Binder design against an actinomycete cupin

A methionine, its flexible nonpolar side chain projecting from a strand, marks this site on a quercetin dioxygenase-like cupin family protein from Actinomycetes. Every structure and binding effect described here is computed, and nothing has been measured.

Target sequence: MTSRSATGTGPAGRTAREADEARVLCDTRALAESPPLPGGVLWKLAESGRQLDANVVRLAPGDRITAHTETQLDVMLLVVSGDGVLGAGPADEPRPLTEGALAWLPHGAPRSITAGETGLTYVTVHPRRPGMRIGTRPGT

Starting minibinder: VYRADDDDNLNLGPGDIVTFDDGTEIPVSSGTIKAKKNAEIEFSPIEETDEYIDARAEMYYEDDDGRFRIEDFTFPIEKE

Predicted complex (target, then binder):
């Protein structure tokens, strides 16, 4: 944006200010168009102090995320490019996912995602999951 | 992020440690985690009791056909 004098002047210095400053993180449309990325996590929010998790994901044409339920976290999903179908629980009709669609995926609601013939690239945002690391000893 | 070497389960046992984001370390006695060759796996706790950690894994890998896959599954870890 326009506030470009972000280099720090306080005791916490540049490092703290850089970590906490508003900035553009990526261009999701450019990510979606970058060949030869067939599928994958194209980008992930990695800020150490973040309160949100965010991912840019591409599904290859015809791929799906099978029905699952997130029990703890509400998720918002924004379609960046491509096409697909959002499947809901048994009582709900499948919904088209088209470029620009903003989907609400509340905790406890089963859902699936199927990418169309052009693939599907989307952004998800949700509250930060608590992380954990598993340390295995050499030879175990 | 754990990076798997082979299409074998990762088996936890004595000497292995779970570390949470706040730095808390939990020694563990057992756990079996599905893995795919060259996968990257991210772990999150779902529920913790005195006896175990119920955990979530999100595994990202490229299958034999070169297609990107995401698998999301849960597994228990027994505490020491």
């Amino acid at each position: 944006m326009t506030s470009r004098s972000a280099t720090g002047t306080g005791p916490a210095g540049r490092t703290a200010r850089e970590a906490d400053e508003a900035r553009v993180l990526c261009d999701t449309r450019a990510l979606a168009e970058s060949p030869p990325l067939p599928g994958g996590v194209l980008w992930k929010l990695a800020e150490s102090g973040r309160q949100l998790d965010a991912n840019v994901v591409r599904l290859a044409p015809g791929d799906r995320i099978t029905a699952h339920t997130e029990t703890q976290l509400d998720v918002m999903l924004l379609v960046v490019s491509g096409d697909g179908v959002l499947g809901a629980g048994p009582a709900d009709e499948p919904r088209p996912l088209t470029e620009g669609a903003l989907a609400w995926l509340p905790h406890g609601a089963p859902r699936s995602i199927t990418a169309g013939e052009t693939g599907l690239t989307y952004v998800t945002v949700h509250p930060r999951r608590p992380g954990m690391r598993i340390g295995t000893r050499p030879g175990t | 992020v754990y990076r798997a070497d082979d299409d074998d389960n990762l088996n936890l046992g004595p000497g292995d440690i779970v570390t949470f984001d706040d730095g808390t370390e939990i020694p563990v006695s057992s756990g079996t985690i599905k893995a795919k060759k060259n996968a990257e796996i991210e772990f999150s706790p779902i529920e913790e009791t005195d006896e175990y950690i119920d955990a979530r894994a999100e595994m990202y890998y490229e299958d034999d056909d070169g297609r990107f896959r995401i698998e999301d599954f849960t597994f228990p870890i027994e505490k020491e």

The target's methionine is Met132, and the binder's Val18, Phe20, Phe43, Pro45 and Ala55 initially gather around it. All replacements are in the binder. Each variant is compared with the baseline, the best design up to that point.

Variant 1. What do N9L and R56E do? Prediction: the modelled interface deteriorates sharply. Binder loop residue Asn9 has no lasting contact, while Arg56 rests against the target's like-charged Arg129. Glutamate might seem a better partner, but no reliable binding arrangement emerges, and the old contacts do not explain why.

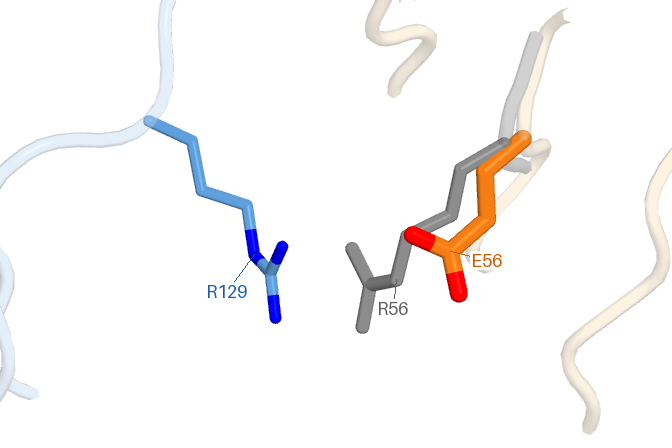
R56E overlaid on the baseline pose near target Arg129, with the old side chain gray, the new one orange and target residues blue. Only one of the repeated predictions is pictured each time, with dashes for its possible hydrogen bonds; the discussion ignores those that don't recur across predictions.

Variant 2. How do E42I and I77V fare? Prediction: the modelled interface deteriorates. Binder Glu42 forms a salt bridge with target Lys44, which uncharged isoleucine only grazes. Valine at 77 gives up faint contact with target Met132 and Ile134. Binder Asp16 gains a hydrogen bond to target Thr136, apparently too little to compensate.

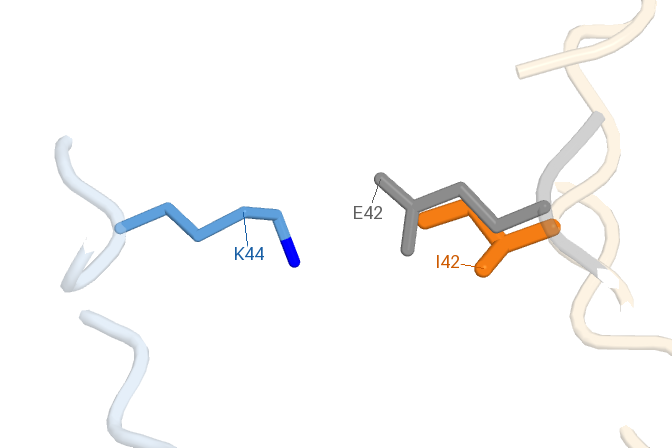
E42I beside target Lys44.

Variant 3. What follows from D21L and F43Y? Prediction: a large deterioration of the modelled interface. In the baseline, Asp21 hydrogen-bonds to the backbone of target Gly131, and Phe43 lies against target Met132 and Ile134. The variant cannot be placed with confidence. Removing a polar group from the first contact, or adding a hydroxyl to the nonpolar second, could be responsible.

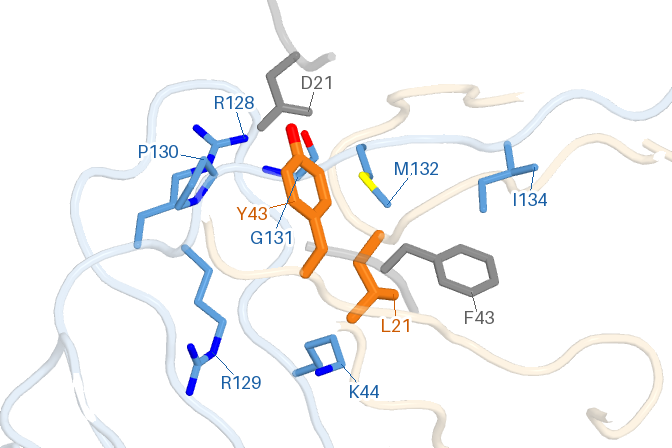
D21L and F43Y overlaid on the baseline pose near target Gly131, Met132 and Ile134.

Variant 4. What about D16E and F68L? Prediction: the modelled interface deteriorates. The longer acid at binder loop position 16 shifts from target Thr136 to Gly135. The binder's Phe68 ring covers target Gly39 and Gly40, whereas leucine finds no stable contact, suggesting that a flat ring suits this exposed backbone. Salt bridges to target Lys44 and Asp63 also disappear.

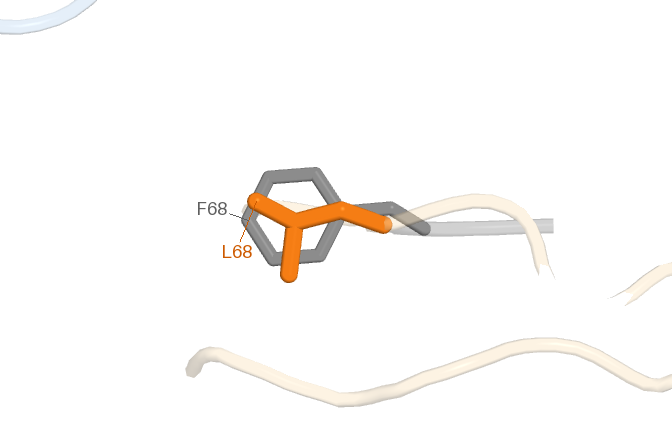
F68L with the old binder overlaid on the new pose and no target residue near enough to draw.

Variant 5. What happens with I17N, F43W and R69N? Prediction: the modelled interface deteriorates greatly. Binder Ile17 and Phe43 make backbone hydrogen bonds with target Gly135 and Met132, respectively, while Arg69 only brushes target Asp63. No dependable pose remains. Asparagine may weaken the binder's strands, or tryptophan may crowd the methionine.

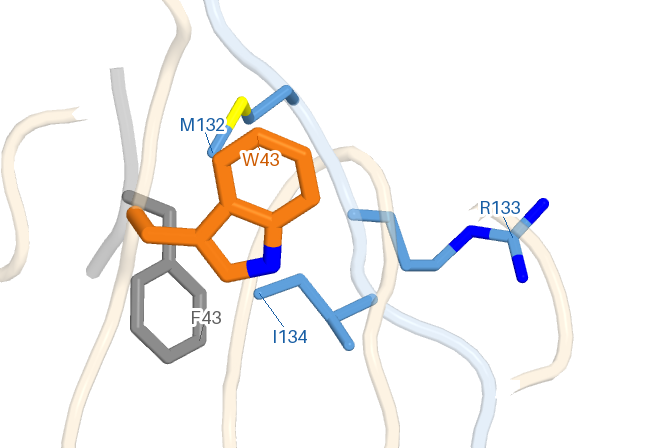
F43W overlaid on the baseline pose beside target Met132, Arg133 and Ile134.

Variant 6. How does the design respond to E42V, R56Y and R69K? Prediction: marked deterioration of the modelled interface. Valine cannot keep Glu42's salt bridge to target Lys44, tyrosine changes the partner of target Arg129, and lysine preserves the charge near target Asp63. With the binding arrangement now uncertain, these effects cannot be separated.

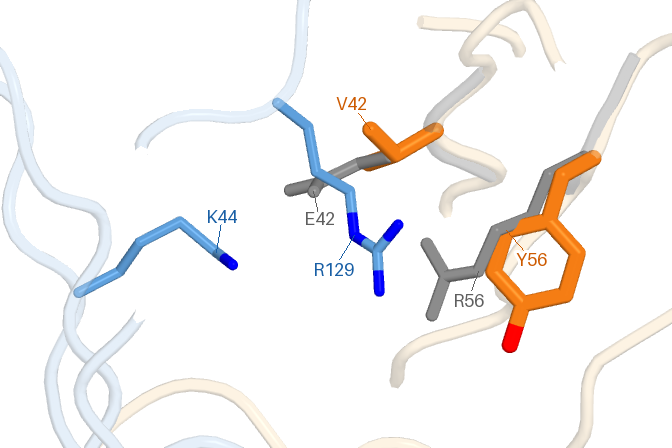
R56Y and E42V overlaid on the baseline pose near target Arg129 and Lys44.

Variant 7. What do F20Y and E42R bring? Prediction: the modelled interface deteriorates. Tyrosine keeps Phe20's contact with target Met132, although binder Ala55 loses its own. Arg42 puts a positive charge beside target Lys44 in place of a salt bridge. Together with the isoleucine and valine results, this suggests that an acid suits position 42.

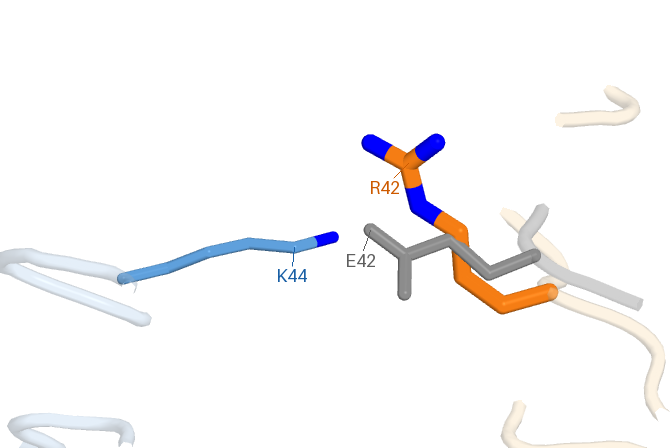
E42R next to target Lys44.

Variant 8. Where do F20L, A35H and F68L lead? Prediction: the modelled interface deteriorates severely. The leucines remove rings that lie against target Met132 and the Gly39–Gly40 pair, while binder Ala35 has no regular contact to lose. No convincing pose is found, perhaps because too much aromatic surface is gone.

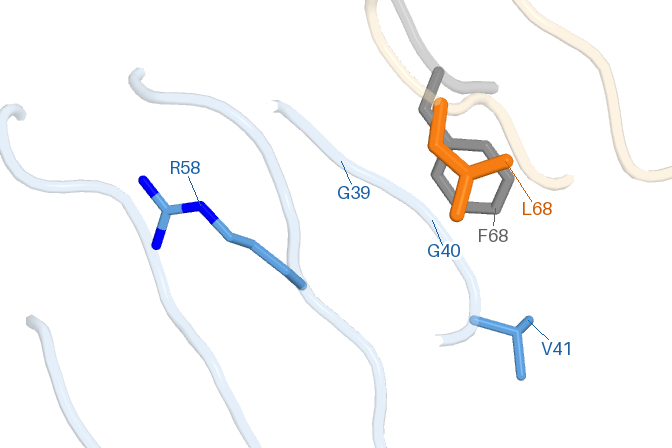
F68L overlaid on the baseline pose near target Gly39, Gly40, Val41 and Arg58.

Variant 9. What comes of D21Y, R67E and R69E? Prediction: a steep deterioration of the modelled interface. Tyrosine replaces the small acid bonded to target Gly131. Binder Arg67 forms a salt bridge with target Asp63 and Arg69 skims it, so glutamates there could repel it. The variant has no trustworthy pose in which to check this.

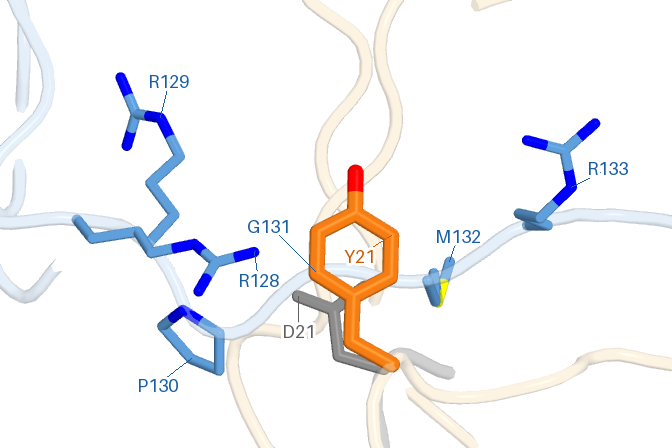
D21Y near target Pro130, Gly131 and Met132.

Variant 10. How do D16F and V18I perform? Prediction: the modelled interface deteriorates heavily. Binder Asp16 touches target Thr136, and Val18 sits against target Met132. Both replacements add nonpolar bulk, and the pose becomes unreliable. Space may be limited at either position.

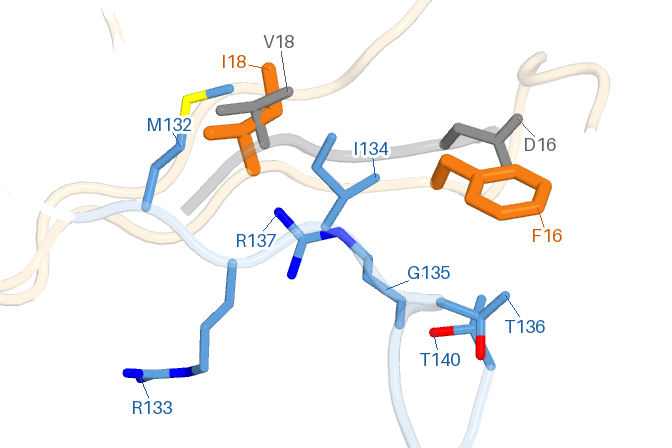
D16F and V18I along the target stretch from Met132 to Arg137.

Variant 11. What is the effect of D16Q and S44A? Prediction: the modelled interface deteriorates. Gln16, like glutamate earlier, trades target Thr136 for Gly135. Ala44 rests on target Arg129, which serine only skims. Binder Glu80 gains a salt bridge with target Arg137, but Phe43's backbone bond to target Met132 and Arg67's bridge to target Asp63 are lost, which may outweigh it.

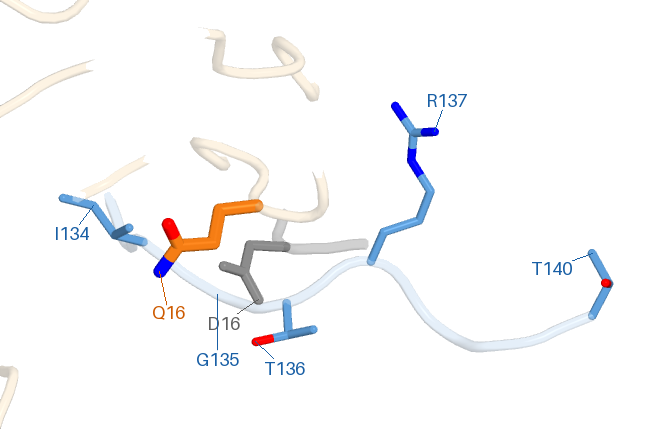
D16Q near target Gly135, Thr136 and Arg137.

Variant 12. What happens with I17Y and D72P? Prediction: the modelled interface improves greatly, and this variant becomes the baseline. Tyr17 keeps isoleucine's backbone bond to target Gly135 and adds contact with Gly135, Thr136 and Arg137. Binder Asp72 has no lasting partner, whereas proline's nonpolar ring nestles against target Ile65 and His68. Broader coverage of these separate patches plausibly explains the gain, though neither replacement is tested alone.

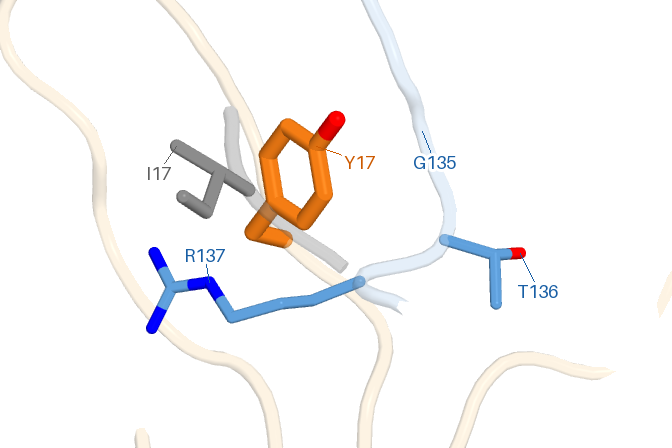
I17Y beside target Gly135, Thr136 and Arg137.

Variant 13. How do I53T, R69I and E71L fare? Prediction: the modelled interface deteriorates sharply. In the new baseline, Ile53 grazes target Met132, Arg69 leans on target Arg64, and Glu71 meets target Thr66. The variant yields no credible pose, and these contacts do not reveal the cause.

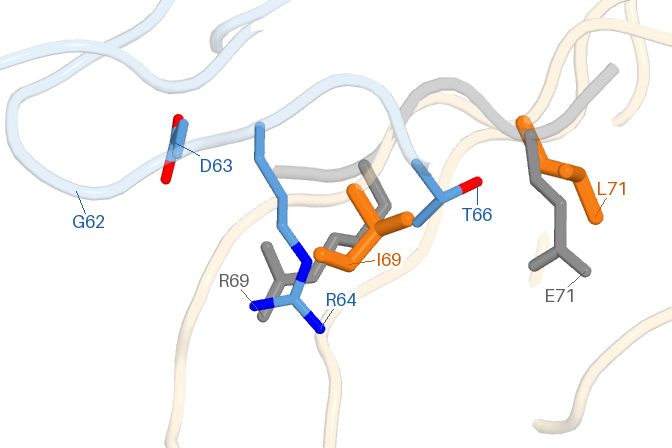
R69I and E71L near target Asp63, Arg64 and Thr66.

Variant 14. What do G15I and F68Y do? Prediction: a large deterioration of the modelled interface. Binder Gly15 bonds backbone to backbone with target Arg137, and Phe68 now lies against target Leu59 as well as Gly39 and Gly40. The variant's placement is uncertain. Isoleucine may restrict the loop, or the added hydroxyl may fit poorly.

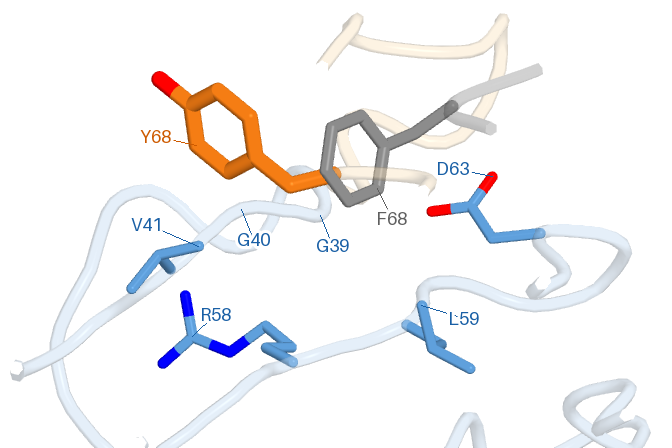
F68Y overlaid on the baseline pose near target Gly39, Gly40 and Leu59.

Variant 15. What follows from R3K, I46L and R69V? Prediction: the modelled interface improves, and these replacements are carried forward. Binder position 3 stays out of contact. Leu46 keeps isoleucine's contact with target Gln72 and adds a hydrogen bond through its backbone. Val69 still touches target Arg64, but without arginine's like charge, and the binder's Asp63 gains a salt bridge to that residue. Binder Ser44 bonds to target Pro130's backbone, while Tyr60 leaves target Val41. Relieved repulsion may contribute, but the credit cannot be divided.

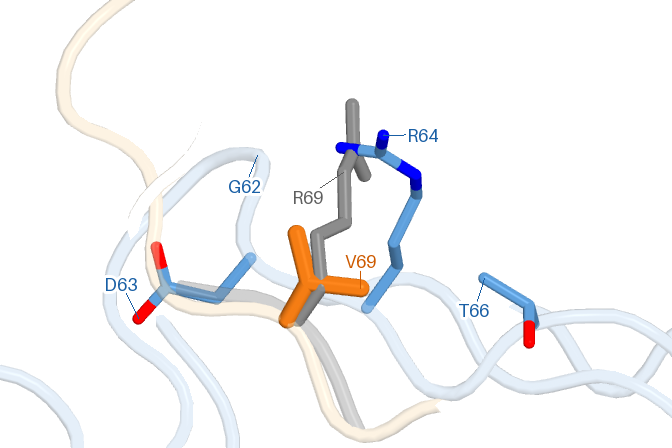
R69V near target Asp63, Arg64 and Thr66.

Variant 16. Where do Y17V and P72S lead? Prediction: the modelled interface deteriorates severely. The replacements remove the tyrosine ring from target Gly135 and the proline ring from target Ile65 and His68. No reliable arrangement survives, consistent with at least one ring being important.

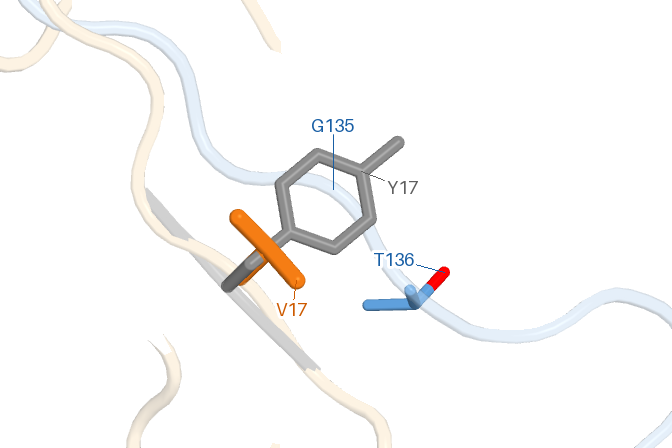
Y17V overlaid on the baseline pose beside target Gly135 and Thr136.

Variant 17. What about Y17V, V69R and P72S together? Prediction: against the baseline, the modelled interface deteriorates greatly. This time a pose is obtained. Val17 keeps the backbone bond to target Gly135 and touches Arg137, but binder Arg69 and Ser72 hold no stable contacts. The salt bridge to target Arg64 and Phe68's bond to target Asp63 vanish. New contacts with target Gly131, Met132 and Val41 apparently cannot offset this loosening.

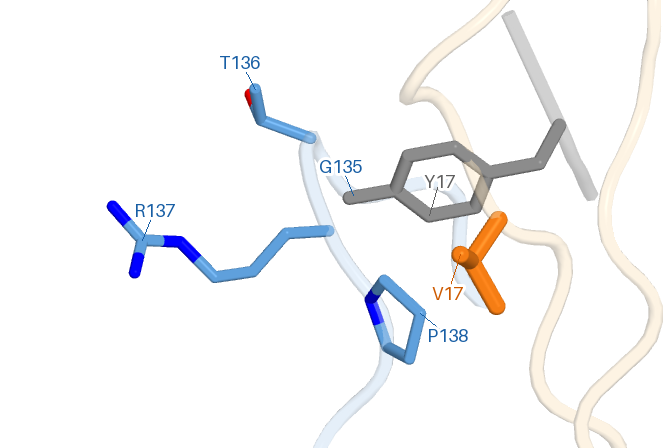
Y17V near target Gly135, Thr136 and Arg137.

Variant 18. How do D16N and R56K perform? Prediction: the modelled interface deteriorates. Binder Asp16 touches target Thr136 and bonds to the backbone of Arg137, whereas asparagine bonds to Gly135 instead. Lys56 retains arginine's salt bridge with target Glu70 and its like charge near Arg129, but no longer rests against the latter. Ser44's bond to target Pro130 also goes. Even conservative replacements seem to disturb this fit.

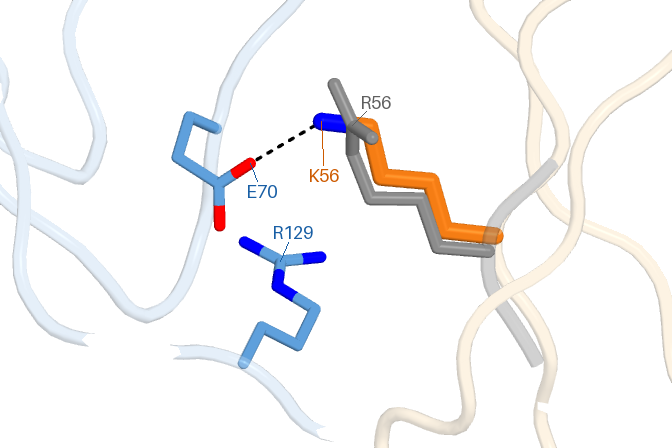
R56K near target Glu70 and Arg129.

The best design overall is variant 15, carrying R3K, I17Y, I46L, R69V and D72P. Its modelled interface is confidently placed and greatly improved over the start.

Final sequence: VYKADDDDNLNLGPGDYVTFDDGTEIPVSSGTIKAKKNAEIEFSPLEETDEYIDARAEMYYEDDDGRFVIEPFTFPIEKE

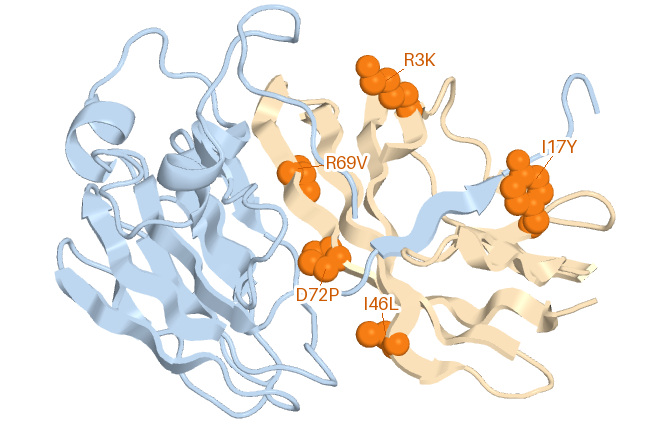
The final complex, with the target pale blue, the binder pale orange and side chains that differ from the start as orange spheres.

The predictions favor a binder that pairs its backbone with two target stretches. Along Gly131–Gly135, binder Tyr17, Thr19 and Phe43 supply hydrogen bonds, while Val18, Phe20, Phe43 and Pro45 give Met132 nonpolar cover. Along Arg64–Thr66, binder Phe68 and Ile70 supply the backbone bonds.

The favored binder side chains are an aromatic ring at 17, phenylalanine at 43 and 68, proline at 72 and leucine at 46. Valine at 69 and an acid at 63 suit the target's Arg64, and arginine at 56 suits its Glu70. Short aspartates at 16 and 21 reach target backbone.

The predictions discourage larger residues at 16 and 21, shrinking the rings at 17 and 68, adding bulk or polarity at 43, and a positive charge at 42 near target Lys44, although Glu42's salt bridge is absent from the final model. Because every variant combines replacements, each of these preferences remains an inference.